Mutating an antibody Fv against a Caulobacter DUF2188 domain-containing protein

Target sequence: MPAASRNDVSRTVSTFPAVSLLRIEPLNGGWVLFCDRNALAQIFRSGAEAERQARRQARVLASCGFVPRLAVVDRAGNLTRVRL

Starting Fv: VH: QVQLTESGPGLVAPSQSLSITCTVSGFSLAFYYMHWVRQPPGKGLEWLVVIRYDGRKNYNSALKSRLSISKDNSKSQVFLKMNSLQTDDTAMYYCAREGEDGYWGQGTTLTVSS VL: DIELTQSPATLSVTPGDSVSLSCRASQSVDFALHWYQQKSHESPRLLIKYAESLLSGIPSRFSGSGSGTDFTLSINSVETEDFGMYFCQQGNRVPLTFGGGTKLEIK

Modelled complex:
């Protein structure tokens, strides 16, 4: 948004950016990219492919006003954030 | 239109086993993580287990020796089994769907008493 | 296991007051901290996900902040429907854990 406009004229109740999490998880024989926002999974043969798609989806989410976050979920169920 | 409904035995004697079923509608179990969480009367929430959309599982380590989880995607059901019940297993048992909307069932009460 | 410590245990307020509820984690949970409301005889209701994301249908008087180990749920101008229990929950490390809760009650 332009710095000069600052959107002061669109004053409303306080709003917070909505975080949308993208998760990359191991799957037998590959990797799954899961987008929590739409609950849809995409399957990839490699983690690198899953990450490239995750970064593309993150750019789309950001263009729509969301705060994209990316994490890898290990086999124990633990999350590790991946910087976008 | 998403619904989760738990059903279980209500009252069970100590040392017996618990079987609870979560029946879901409005979504497919093939695409979601499903959790079991319990709440003793007047107390906080304790996470028990998750089953991932691909069937893999993660257990609360404190309870892992007594818990098992499974699901049947075609019946839209998730199953929790707990062995060697004690009176302190008395609680409300909830199933919950992971996701942005945070759906929980209404819960089913288990009382473990002689 | 990550312990979540909520304070205060009880918060007595008059409708119209603004309040803040604290949740502190024993180790970093990054952004994976969620807030629930639970009223008597009801299932938990998710209010805020990932520390700050307000769920659809939750009034804008609710807000969340924090990262790492220190998190806050704020209610601007408490309404009578807001009284009940509030729990935080971390989703960063297995086992997933909940805080002990803060009871918000009418003074």
């Amino acid at each position: 948004m332009p710095a000069a406009s600052r959107n002061d004229v669109s004053r409303t109740v306080s709003t917070f950016p909505a975080v949308s999490l993208l998760r990359i998880e191991p799957l037998n024989g590959g990797w799954v990219l899961f987008c929590d926002r739409n609950a849809l999974a995409q399957i990839f043969r490699s983690g690198a492919e899953a990450e490239r798609q995750a970064r593309r989806q993150a750019r789309v989410l950001a263009s729509c006003g969301f705060v994209p976050r990316l994490a890898v979920v290990d086999r124990a169920g633990n999350l590790t954030r991946v910087r976008l | 239109q998403v619904q989760l409904t738990e059903s279980g035995p209500g009252l069970v004697a100590p040392s017996q086993s618990l079987s609870i079923t979560c029946t879901v509608s409005g979504f497919s179990l093939a695409f979601y993580y499903m959790h079991w969480v319990r709440q003793p009367p007047g107390k906080g929430l304790e996470w028990l287990v998750v089953i991932r959309y691909d069937g893999r599982k993660n257990y609360n380590s404190a309870l892992k020796s007594r818990l098992s989880i499974s699901k049947d995607n075609s019946k839209s059901q998730v199953f929790l089994k707990m062995n060697s019940l004690q009176t302190d297993d008395t609680a409300m048992y909830y199933c919950a769907r992971e996701g942005e909307d945070g759906y929980w069932g209404q819960g089913t009460t288990l009382t473990v008493s002689s | 296991d990550i312990e979540l410590t909520q304070s205060p245990a009880t918060l007595s307020v008059t409708p119209g007051d603004s309040v803040s509820l604290s949740c502190r984690a024993s180790q970093s949970v990054d952004f994976a901290l969620h807030w629930y409301q639970q009223k008597s005889h009801e299932s938990p209701r998710l209010l805020i996900k990932y520390a700050e994301s307000l769920l659809s249908g939750i009034p804008s008087r609710f807000s969340g902040s924090g990262s790492g180990t220190d998190f806050t749920l704020s209610i601007n101008s408490v309404e009578t429907e807001d009284f009940g229990m509030y729990f935080c929950q971390q989703g960063n490390r297995v086992p997933l854990t909940f805080g002990g809760g803060t009871k918000l009650e009418i003074k």

The site on this DUF2188 protein combined hydrophobic strand residues (Val19, Leu21, Val32, Phe34, Val73, Leu79) with charged ones (Arg23, Glu25, Arg69, Arg81) and the loops around Asp36 and Arg75. Heavy and light chain residues carry the prefixes H: and L: and are numbered sequentially along each chain; unprefixed residues belong to the target. All structures and effects came from computation, not experiment. Each design was built on, and compared with, the best so far, called the reference.

For design 1, H:Tyr53 to Phe with L:Val94 to Asn, the predicted binding verdict was neutral. Without its hydroxyl, the ring lost a hydrogen bond to Glu25, but it kept Val32 and Phe34 and reached Leu27 and Ala41 as the pose shifted. L:Asn94 added a hydrogen bond to the Ala76 backbone. Gains and losses may have cancelled, and the starting Fv remained the reference.

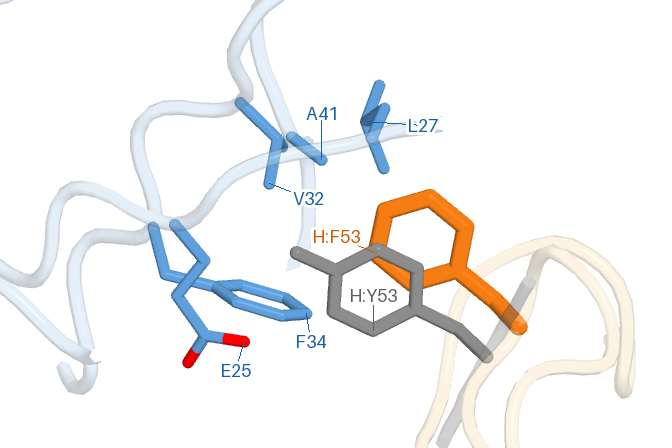
H:Tyr53 to Phe near Glu25, Leu27, Val32 and Phe34, with the old side chain gray, the new one orange and target residues blue. In every panel, a dashed line is a polar contact in that particular model; a bond that most other predictions lack is treated as absent in the text.

Design 2, H:Tyr33 to Trp with L:Ala32 to Val, was expected to bind more strongly than the reference. The tyrosine had hydrogen-bonded to Glu25, whereas the broader indole lay against Arg23 and Val73. L:Val32 reached Leu79, where alanine had made no steady contact. Either mutation could have helped by burying more nonpolar surface, and both were carried forward.

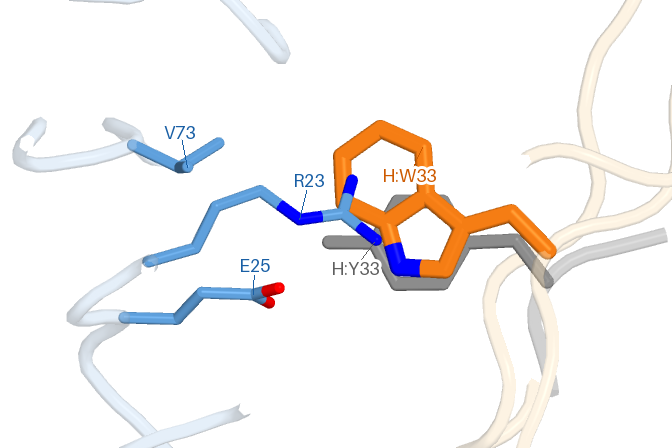
H:Tyr33 to Trp beside Arg23, Glu25 and Val73.

Design 3, bearing H:Arg52 to Tyr and L:Arg93 to Lys, underperformed the reference in the predictions. H:Arg52 had formed a salt bridge with Glu25 and hydrogen bonds to the backbone of Asp74 and Arg75; tyrosine merely grazed Gly77. L:Lys93 kept its contact with Asn78 and added a hydrogen bond to the Leu79 backbone, so the missing H:Arg52 network was the likelier cause. The H:Glu98 salt bridge to Arg23 and the L:Val32 contact with Leu79 also disappeared.

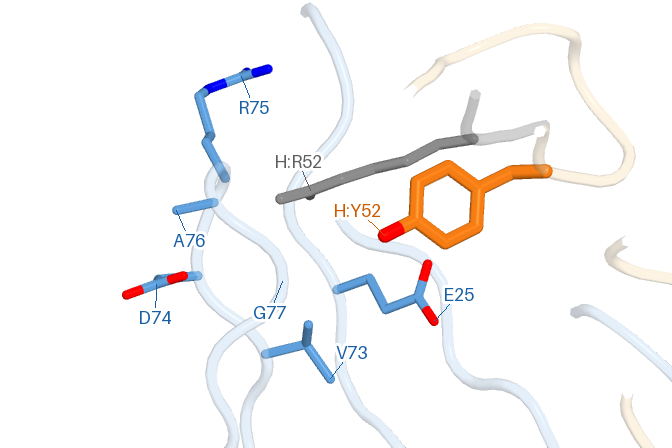
H:Arg52 to Tyr with Glu25, Asp74, Arg75 and Gly77.

In design 4, H:Tyr53 to Glu and H:Arg56 to Tyr sharply lowered predicted binding. No reliable pose emerged, leaving only the old contacts as a guide. H:Tyr53 had touched Phe34 and hydrogen-bonded to Glu25, while H:Arg56 had paired with Glu25, despite lying near the like charge of Arg75. Adding an acid and removing a base beside that glutamate probably created repulsion.

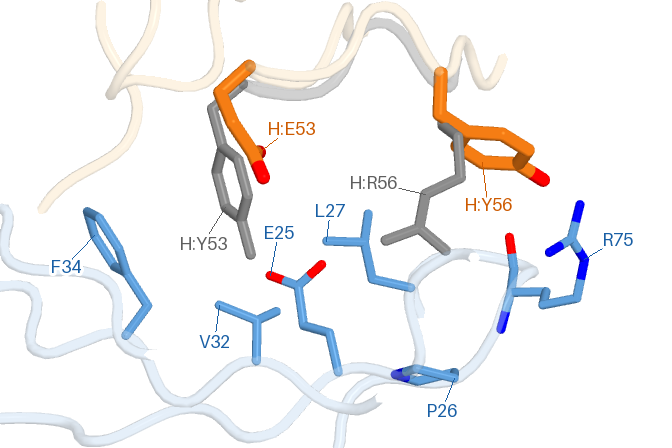
H:Tyr53 to Glu and H:Arg56 to Tyr, laid onto the earlier pose near Glu25, Phe34 and Arg75.

For design 5, H:Tyr53 to Trp, H:Glu98 to Ala and L:Leu54 to Met, the computed verdict was strongly unfavorable. The complex could not be modelled with confidence. Alanine could not preserve the H:Glu98 salt bridge with Arg23, and tryptophan may have been too bulky beside Phe34. L:Leu54 had only brushed Phe16, but the three effects could not be separated.

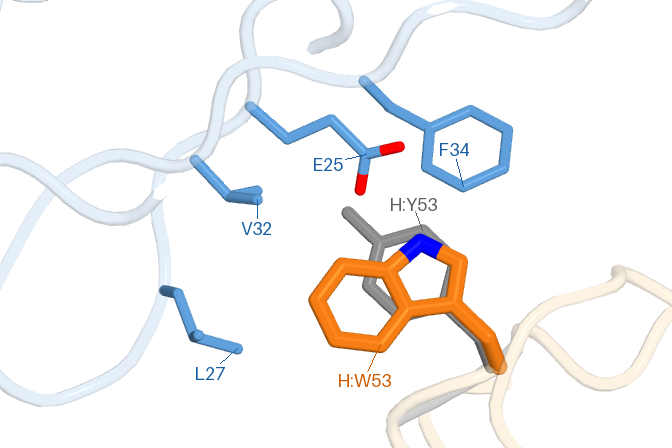
H:Tyr53 to Trp, laid onto the earlier pose near Glu25, Val32 and Phe34.

Design 6, H:Tyr53 to Arg with L:Phe31 to Glu, was expected to bind far more weakly than the reference. It too lacked a dependable pose. H:Tyr53 had rested on Phe34, and L:Phe31 on Leu21, Arg69 and Arg81. Both new charges looked complementary to nearby target residues, but apparently they could not replace the packing of aromatic rings.

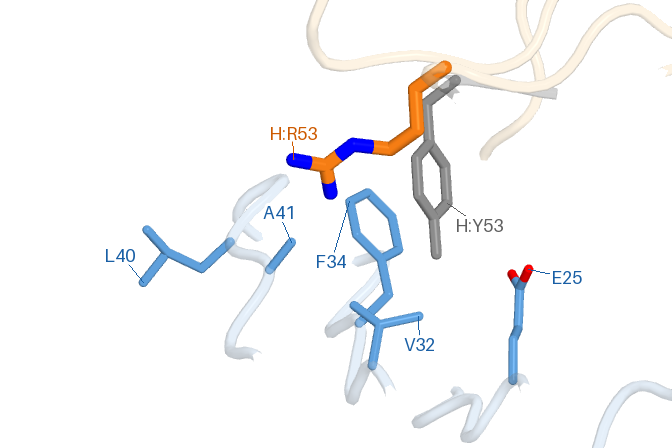
H:Tyr53 to Arg, laid onto the earlier pose near Glu25, Val32 and Phe34.

Design 7, bearing H:Tyr32 to Ala and L:Arg93 to Glu, fell far below the reference in predicted binding. Removing the ring ended the contact with Ala39, while L:Glu93 still lay against Asn78. The pose shifted, bringing H:Asp54 near the like-charged Glu25, breaking the H:Glu98 salt bridge with Arg23, and loosening light chain packing on Leu79 and Arg81. The cost seemed to be spread across the interface.

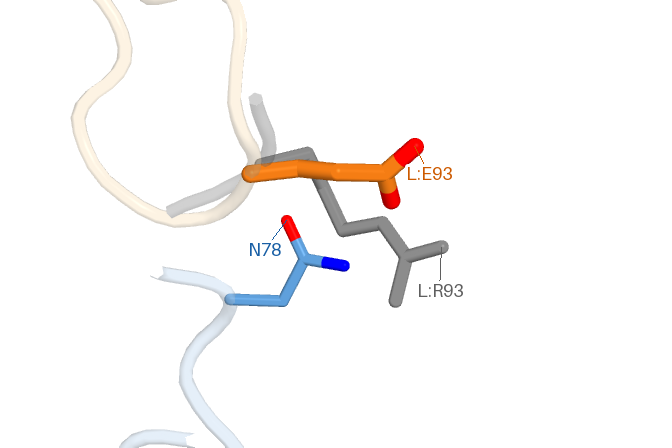
L:Arg93 to Glu beside Asn78.

In design 8, H:Tyr53 to Phe, H:Glu100 to Tyr and L:Asn92 to Lys raised predicted binding. H:Phe53 packed against Glu25, Leu27 and Val32 in place of the tyrosine's hydrogen bond and Phe34 contact. H:Tyr100 gave up a hydrogen bond to Ser20 but stayed against Asp36 and Arg37, bonding to both, to Asp36 through the backbone. Removing an acid beside Asp36 plausibly relieved repulsion. L:Lys92 kept the main-chain bond to Leu79 and added another hydrogen bond to that residue's backbone. No mutation could be credited alone, and all three entered the reference.

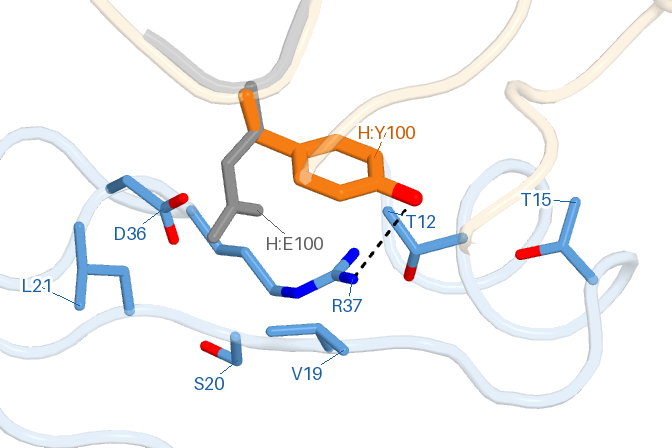
H:Glu100 to Tyr near Ser20, Asp36 and Arg37.

For design 9, L:Phe31 to Trp with L:Arg93 to Val, the predicted verdict was unfavorable. Tryptophan retained Leu21 and Arg69 but lost Arg81, and neighboring L:Asp30 lost both its packing and its salt bridge with that arginine. The larger ring may have disturbed this corner of the site. The short L:Val93 also scarcely reached Asn78.

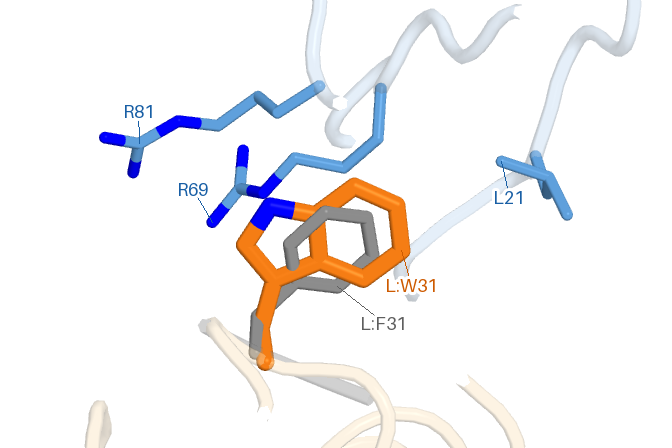
L:Phe31 to Trp among Leu21, Arg69 and Arg81.

Design 10, L:Asp30 to Leu with L:Tyr50 to Lys, was expected to bind much more weakly than the reference. No trustworthy pose was found. Leucine could not form the salt bridge to Arg81. Lysine might have paired with Asp36, but it was presumably a poor substitute for a tyrosine that both hydrogen-bonded to Asp36 and covered Val19 and Leu21.

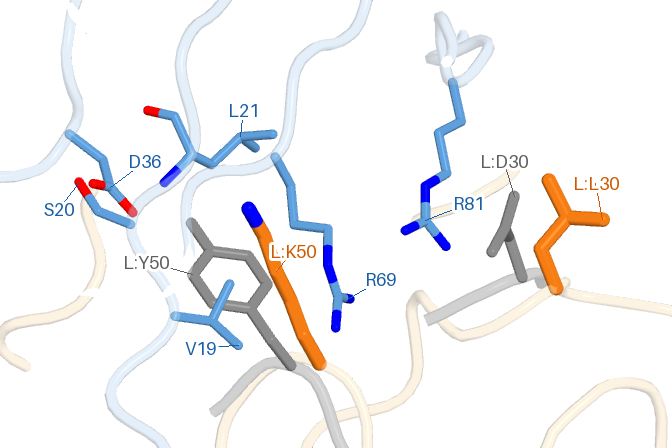
L:Tyr50 to Lys and L:Asp30 to Leu, laid onto the earlier pose near Val19, Leu21, Asp36 and Arg81.

Design 11, bearing L:Glu52 to Gln and L:Ser53 to Arg, badly underperformed the reference in the calculations. Its placement on the target was uncertain. L:Glu52 had formed a salt bridge with Arg69, and L:Ser53 had hydrogen-bonded to the backbone of Pro17 and Val19. The mutations made the loop more positive near Arg69 and may have crowded a spot suited to a small side chain.

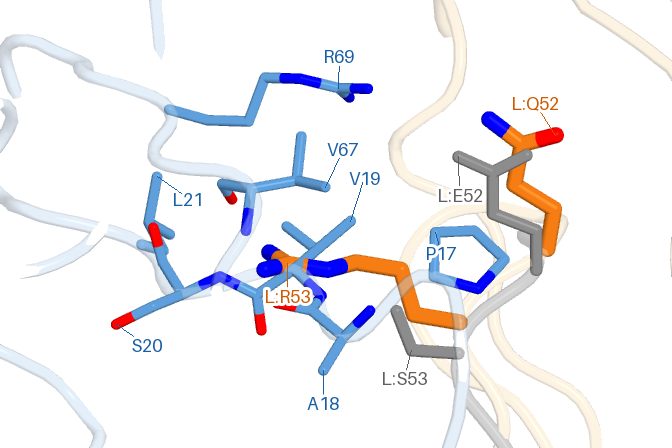
L:Ser53 to Arg and L:Glu52 to Gln, laid onto the earlier pose near Pro17, Val19 and Arg69.

In design 12, L:Phe31 to Met and L:Ser56 to Asp greatly lowered predicted binding. Again there was no reliable pose. L:Ser56 had made no steady target contact, so suspicion fell on the flexible methionine, which may not have reproduced the flat ring's fit against Leu21, Arg69 and Arg81.

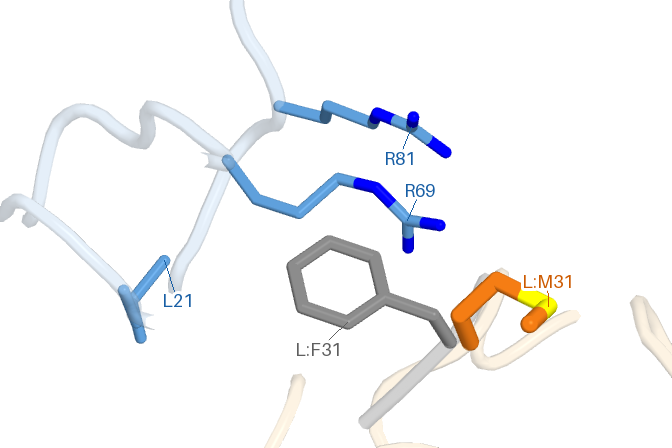
L:Phe31 to Met, laid onto the earlier pose near Leu21, Arg69 and Arg81.

For design 13, H:Phe53 to His, L:Leu55 to His and L:Arg93 to Ser, the computed verdict was unfavorable. The smaller, more polar H:His53 lost Leu27 and only skimmed Glu25 and Val32, while L:Ser93 hardly met Asn78. Neither residue at L:55 made steady contact. Thinner packing, along with lost light chain contacts to Pro17, probably accounted for the decline.

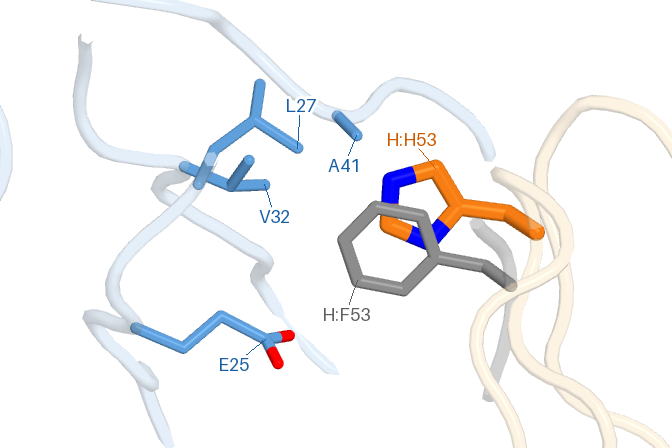
H:Phe53 to His near Glu25, Leu27 and Val32.

Design 14, H:Phe31 to Asn with H:Asp54 to Gly, was expected to bind more strongly than the reference. The old residues had packed on Ala39 and Leu27 respectively, while the new ones just brushed Phe34 and Leu27, so their own contacts did not explain the gain. The pose shifted, letting H:Trp33 hydrogen-bond to Glu25, H:Phe53 reach Phe34 and H:Arg56 lie against Arg75. Salt bridges from H:Arg56 to Glu25 and H:Glu98 to Arg23 were lost. Removing an acid near Glu25 may have helped, and both mutations were carried forward.

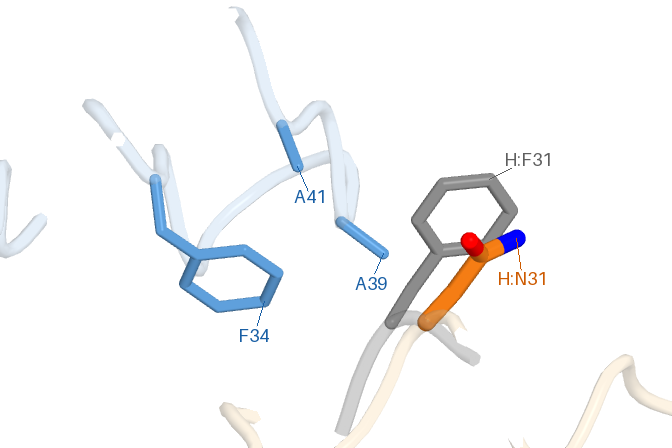
H:Phe31 to Asn near Phe34, Ala39 and Ala41.

Design 15, bearing H:Phe53 to Ile, L:Ser53 to Lys and L:Arg93 to Met, fell well short of the reference in predicted binding. Isoleucine kept Phe34 but lost Glu25 and Val32. L:Lys53 touched Ala18 instead of hydrogen-bonding to the Val19 backbone, and L:Met93 made little contact with Asn78. The pose moved, and light chain packing on Leu79 and Arg81 weakened, suggesting that several losses added up.

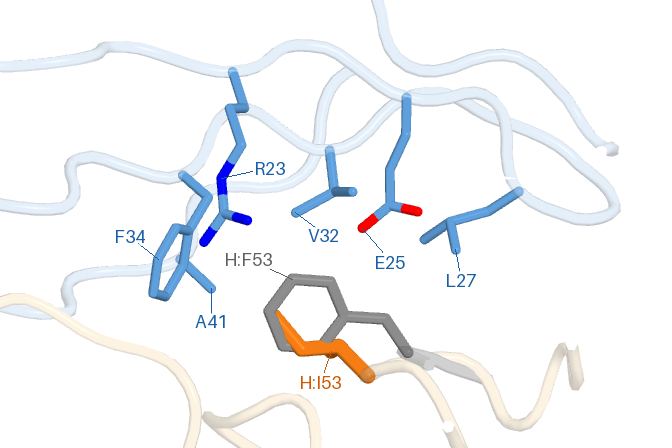
H:Phe53 to Ile near Glu25, Val32 and Phe34.

Design 14 was therefore the best overall, with a confidently modelled interface and far better predicted binding than the starting Fv. It carried H:Asn31, H:Trp33, H:Phe53, H:Gly54, H:Tyr100, L:Val32 and L:Lys92.

Final Fv: VH: QVQLTESGPGLVAPSQSLSITCTVSGFSLANYWMHWVRQPPGKGLEWLVVIRFGGRKNYNSALKSRLSISKDNSKSQVFLKMNSLQTDDTAMYYCAREGYDGYWGQGTTLTVSS VL: DIELTQSPATLSVTPGDSVSLSCRASQSVDFVLHWYQQKSHESPRLLIKYAESLLSGIPSRFSGSGSGTDFTLSINSVETEDFGMYFCQQGKRVPLTFGGGTKLEIK

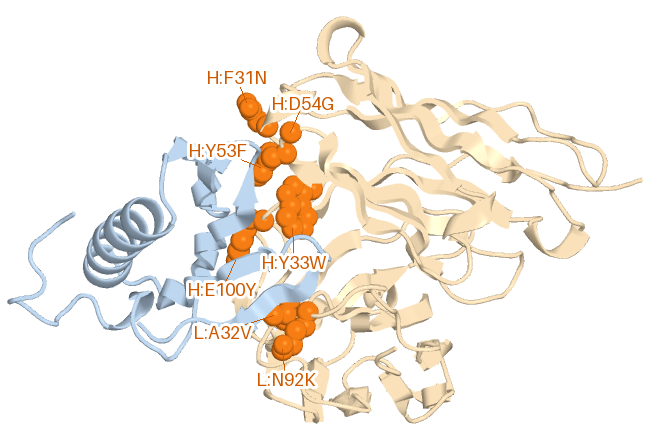
The final complex, with the target pale blue, the binder pale orange and side chains that differ from the start as orange spheres.

Although mutations were always tested in groups, the predictions favored a consistent arrangement. Aromatic side chains carried much of the interface: H:Trp33 over Arg23 and Val73, Phe or Tyr at H:53 by Val32 and Phe34, H:Tyr32 on Ala39, H:Tyr100 on Asp36 and Arg37, L:Phe31 among Leu21, Arg69 and Arg81, and L:Tyr50 over Val19 and Leu21. Around them, the models favored H:Arg52 opposite Glu25, L:Asp30 opposite Arg81, a small hydrogen-bonding L:Ser53 by Val19, L:Val32 and L:Lys92 at Leu79, and L:Arg93 along Asn78. They argued against acids near Glu25, long basic residues at L:53, and replacing the six-membered rings at H:53 and L:31 with charged, aliphatic or differently sized side chains.